# Fitting an antibody to a winged helix surface

A surface that mixes acidic, basic and nonpolar groups poses an awkward chemical problem: a side chain that suits one patch may be repelled by the next, and any charge buried without a partner pays for the water it sheds. The target here, a winged helix-turn-helix domain-containing protein from Legionella, offered such a surface to an antibody Fv. All structures and outcomes below came from computer prediction, and no binding was measured.

Target sequence: MKKKNSPDSLGNPPKNSQGYSNLKPNQRARILKAFKINPRLSTFTLRKMGIVSPAPRIGELREFHEIDTEWTDEADENGVMHHIALYVYYGKKSDLEGN

Starting antibody: VH: EVQLVESGGGLVQPKGSLKLSCAASGFTFSSYFMNWVRQAPGKGLEWVARIRSKRAGYVTYYADSVKDRFTISRDDSQSMLYLQMNNLKTEDTAMYYCVRDYPGYWGQGTSVTVSS VL: DIQMTQSPASLSASVGETVTITCRASGNIDGELAWFQQKQGKSPQLLVYNAALLGDGVPSRFSGSGSGTQYSLKINSLQPEDFGSYYCQHLAGPPYTFGGGTKLEIK

HC and LC denote the antibody's heavy and light chains, each numbered sequentially from its first residue. Every mutant was built on the running best and compared with it.

## The LC loops and the target's helices

The first mutant changed LC E to F at position 32, where the glutamate had formed a salt bridge with target R62 and a hydrogen bond with T69. The result was a predicted loss. The phenylalanine lay against target A55, I58, R62, T69 and Y87, but this broader packing apparently could not replace the polar bonds.

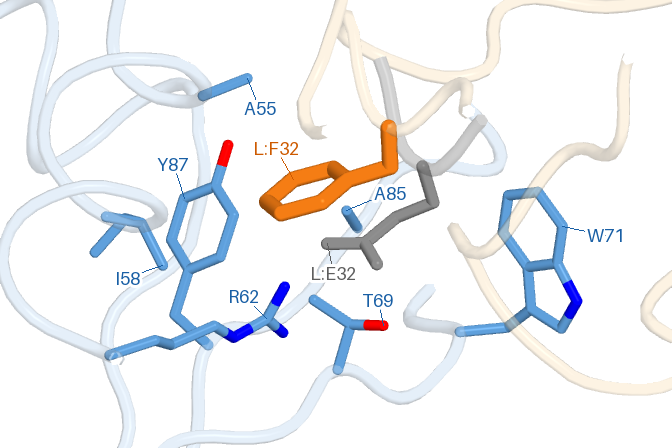
LC E to F at position 32 near target R62, T69 and Y87, with the old side chain gray, the new one orange and target residues blue. These views use one predicted model apiece and draw its polar contacts as dashes; the discussion ignores those that don't recur across predictions.

Next came HC F to I at position 27, which had no lasting target contact, with LC L to E at position 53, which rested on target P56, G59 and E60. This mutant was expected to be a much weaker binder, and no reliable complex emerged. A carboxylate beside target E60 could have been repelled, although the two changes were not separated.

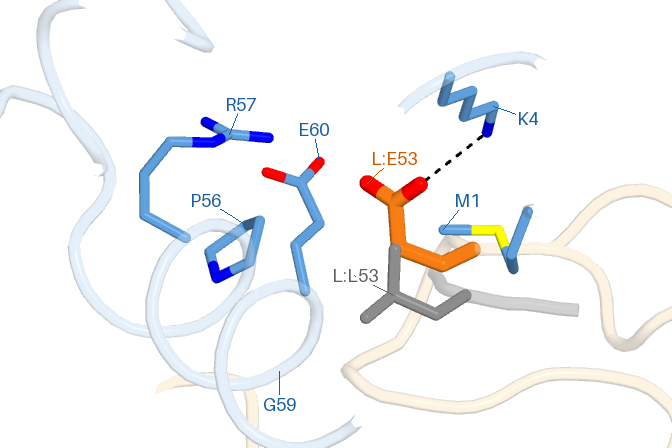
LC L to E at position 53, with target P56, R57, G59 and E60.

## The HC loops and the acidic strand

HC S to D at position 31 replaced a serine that touched target K93. Predicted binding stayed about level. The aspartate kept that contact and hydrogen-bonded to the backbone of target S94, but it also sat near the like charge of E66, so benefit and cost may have cancelled.

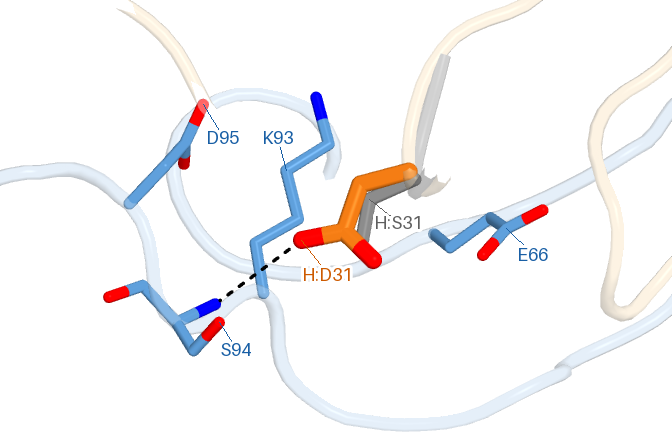
HC S to D at position 31, with target E66, K93 and S94.

HC Y to S at position 58 removed a ring that made no consistent contact with the target. The prediction hardly moved. The serine made none either, suggesting that this position lay outside the working interface.

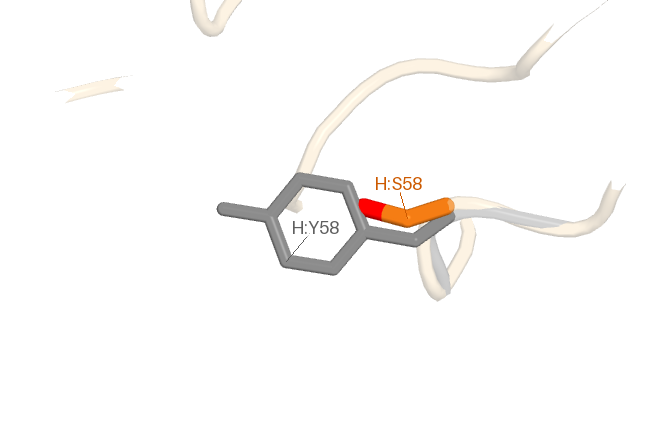
HC Y to S at position 58, with the old binder overlaid on the new pose and no target residue near enough to draw.

Another mutant combined HC S to R at position 31, beside target K93, with LC E to H at position 32, the partner of target R62 and T69. It was expected to be a weaker binder. The arginine reached target L96 and the backbone of K93, while the histidine met T69, W71 and Y87. As with phenylalanine, the salt bridge to R62 was gone, a plausible cause, though the HC change may have contributed.

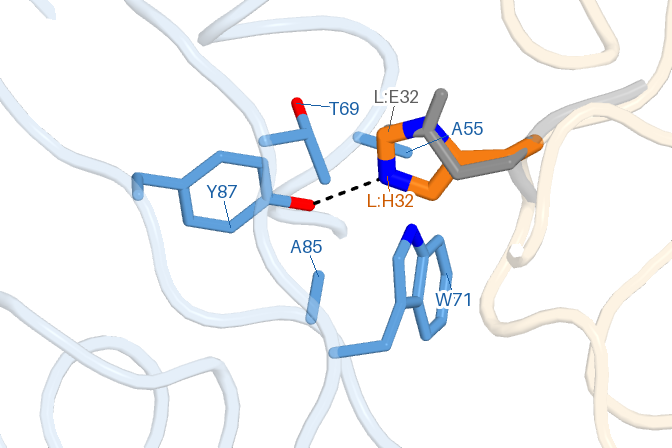
LC E to H at position 32 near target T69, W71 and Y87, with the old binder overlaid on the new pose.

HC F to Q at position 33 was then paired with HC S to R at position 53. The phenylalanine had leaned on target D68, and the serine had hydrogen-bonded to E66. Together the changes brought a predicted gain, and both were carried forward in the new running best. The glutamine hydrogen-bonded to D68, the arginine formed salt bridges with E66 and D68, and HC S31 now bonded to E66 as well. Hydrogen-bond donors and positive charge probably suited this acidic strand better than a ring and a short hydroxyl, but neither change was tested alone.

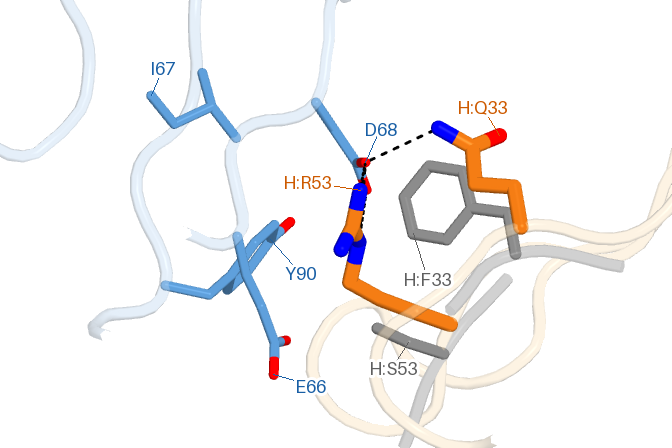
HC S to R at position 53 and F to Q at position 33, with target E66, D68 and Y90.

## Around the rim of the site

HC S to Y at position 31, now a partner of target E66, was tried with LC G to R at position 31, which only grazed target A55. A large predicted loss followed, with no dependable placement of the antibody. Both changes put bulky side chains where small residues had been, so crowding at either site was a possible cause.

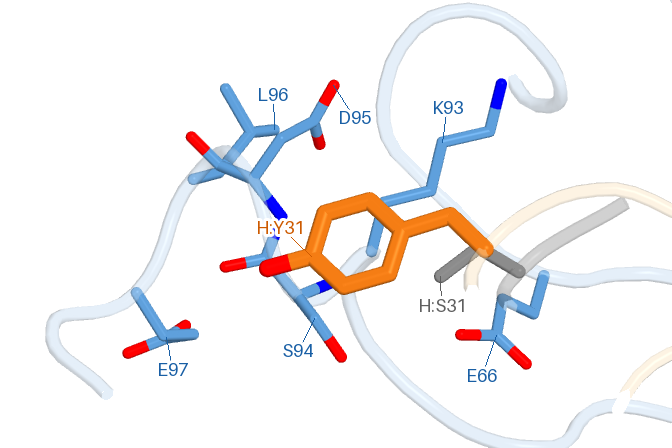
HC S to Y at position 31 near target E66, K93 and S94, with the mutant overlaid on the earlier pose.

LC L to E at position 53 returned, again replacing the leucine on target P56, G59 and E60, this time with HC S to L at position 30, which had no regular contact. The mutant was expected to be a far weaker binder, and its pose was uncertain. Because both mutants carrying this glutamate behaved alike, it became the likelier culprit.

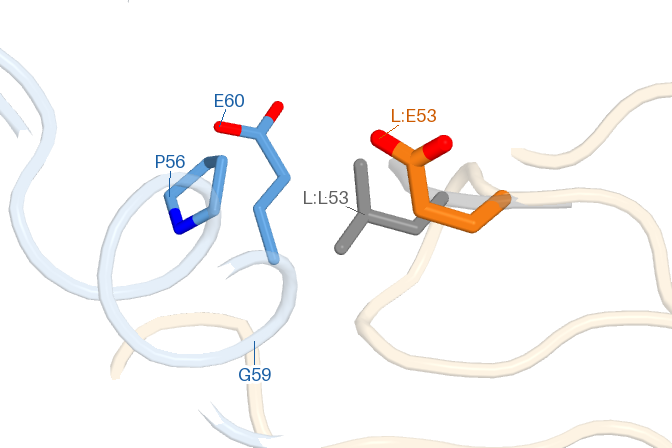
LC L to E at position 53, with target P56, G59 and E60.

The next pair was HC A to D at position 56 and LC N to S at position 50. The alanine had touched target Y90, while the asparagine had contacted G59 and bonded to the backbone of A55. The outcome was a predicted loss. The aspartate sat near the like charge of target D68, and the shorter serine only brushed the helix. Either repulsion or the missing hydrogen bond could have been responsible.

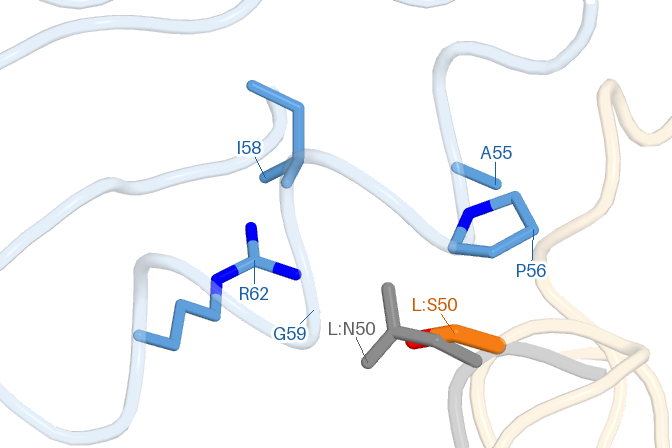
LC N to S at position 50, with target A55, P56 and G59.

HC T to Y at position 28, by then without a stable contact, accompanied HC Q to R at position 33, which had bonded to target D68. This combination was expected to be a weaker binder. The tyrosine reached target S94, D95 and G98, and the arginine formed a salt bridge with D68 but also approached R62. That repulsion may have outweighed the new pairing, though the tyrosine's share was unknown.

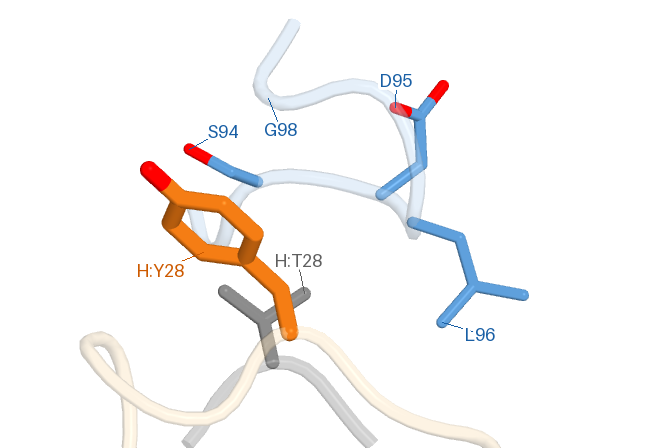
HC T to Y at position 28, with target S94, D95 and G98.

HC S to M at position 30, clear of the target, was combined with LC G to D at position 31, at the edge of target A55. Predicted binding fell. The methionine found no partner. The aspartate pressed against A55, while LC N50 lost its bond to that residue's backbone and HC Q33 its bond to target D68. As with arginine earlier, the glycine's place may have had little room for a side chain, but neither mutant isolated that change.

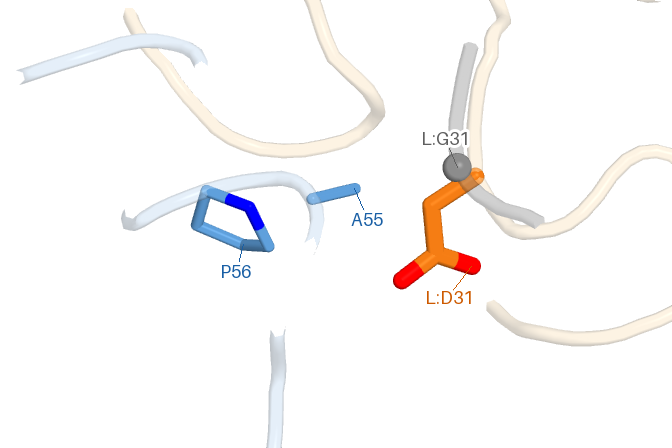
LC G to D at position 31, with target A55 and P56.

## The helix face and the W71 patch

LC L to H at position 53, on target P56, G59 and E60, was paired with LC A to V at position 92, which touched target W71 and bonded to it through the backbone. The pair gave a predicted loss. The histidine no longer contacted P56, and the valine stayed on W71 without the hydrogen bond or any new partner. Poorer coverage of the helix was one possible reason.

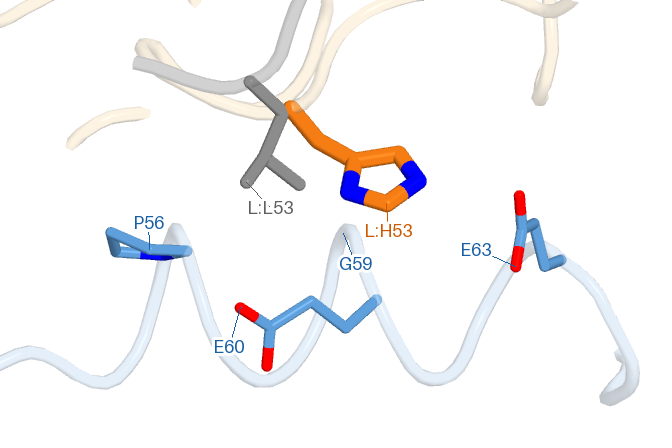
LC L to H at position 53, with target P56, G59, E60 and E63.

LC L to R at position 53 altered that same contact with target P56, G59 and E60 on its own. The mutant was expected to be a much weaker binder, with no trustworthy pose. Although arginine might have paired with E60, every mutant with a charged or polar residue here had lost ground. The proline and glycine probably called for a nonpolar cover.

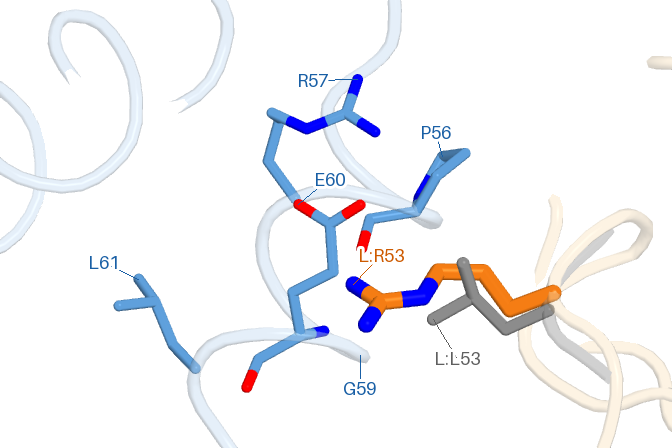
LC L to R at position 53 near target P56, R57, G59 and E60, with the mutant overlaid on the earlier pose.

LC A to L at position 92 also came singly, replacing the alanine that touched and bonded to target W71. It produced a predicted gain and was kept in the running best. The leucine spanned target W71, I84 and A85, and LC E32 gained a hydrogen bond to Y87. Leucine, like valine, gave up the backbone bond, but its greater length apparently let it fill a nonpolar patch that valine had not reached. The HC Q33 bond to target D68 also disappeared, suggesting that it was dispensable.

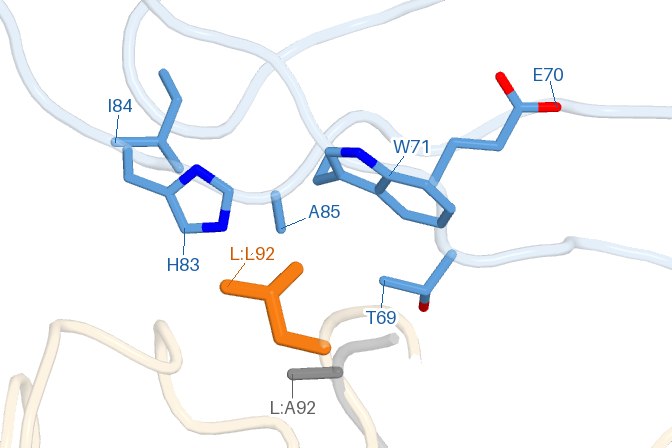
LC A to L at position 92, with target W71, I84 and A85.

HC R to Y at position 52 replaced an arginine that formed salt bridges with target D68 and E70. There was no clear predicted change, and the running best stood. The tyrosine merely skimmed target D68, T69 and W71. HC Q33 regained its bond to D68, but the contacts did not fully explain why losing the salt bridges cost so little.

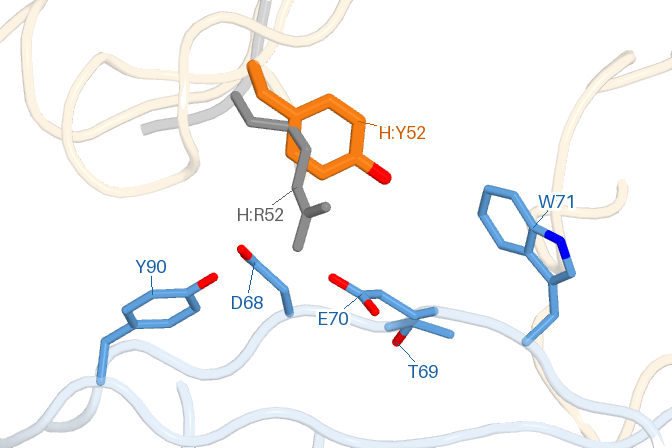
HC R to Y at position 52, with target D68, E70 and W71.

LC P to Y at position 94 exchanged a proline that rested on target W71. Predicted binding was much the same, so the proline stayed. The tyrosine also lay on W71, and its larger ring apparently added nothing useful.

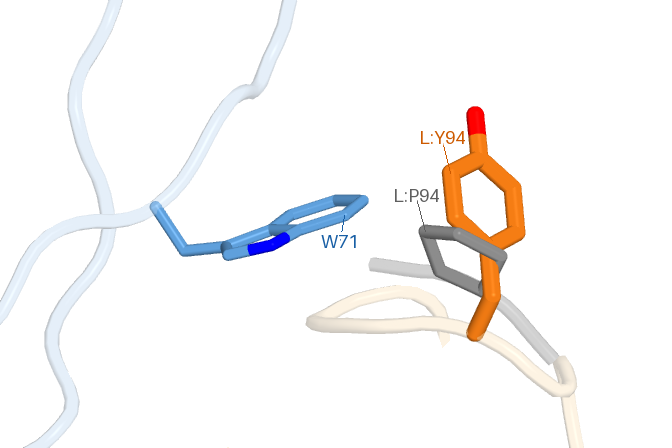
LC P to Y at position 94, with target W71.

## What this target wants from a binder

The best design overall carried HC F to Q at position 33, HC S to R at position 53 and LC A to L at position 92. It was expected to be a much stronger binder than the starting antibody, and its interface was modelled with confidence.

Final antibody: VH: EVQLVESGGGLVQPKGSLKLSCAASGFTFSSYQMNWVRQAPGKGLEWVARIRRKRAGYVTYYADSVKDRFTISRDDSQSMLYLQMNNLKTEDTAMYYCVRDYPGYWGQGTSVTVSS VL: DIQMTQSPASLSASVGETVTITCRASGNIDGELAWFQQKQGKSPQLLVYNAALLGDGVPSRFSGSGSGTQYSLKINSLQPEDFGSYYCQHLLGPPYTFGGGTKLEIK

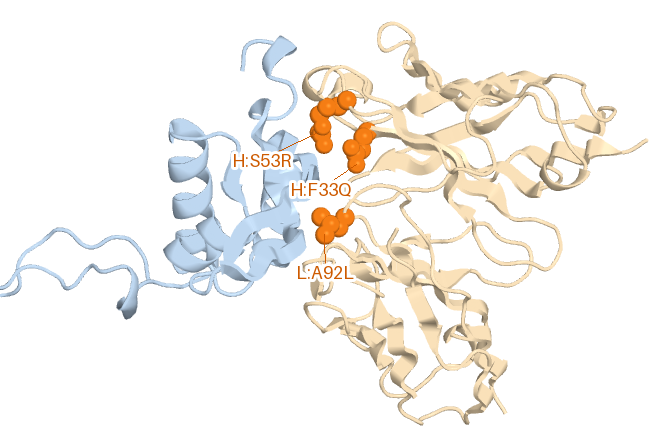
The whole final complex, with the target pale blue, the antibody pale orange and side chains that differ from the start as orange spheres.

The predictions favored positive charge facing target E66 and D68, supplied by HC R53 (introduced together with Q33) and its neighbors R52 and R55, although R52 proved replaceable. On the LC they favored acidic partners for the target's arginines: E32 for R62 and, untested by mutation, D30 for R47. They also favored leucine at two nonpolar sites, LC 53 over target P56 and G59, and LC 92 against target W71, I84 and A85.

The clearest things to avoid were a charge at LC 53 and the loss of the carboxylate at LC 32. Paired changes suggested, less firmly, keeping glycine at LC 31 and asparagine at LC 50, and avoiding an acid at HC 56 or an arginine at HC 33. Across this site, an added charge had to be judged against all its neighbors, and extra bulk was favored where it reached a nonpolar surface that had been left uncovered.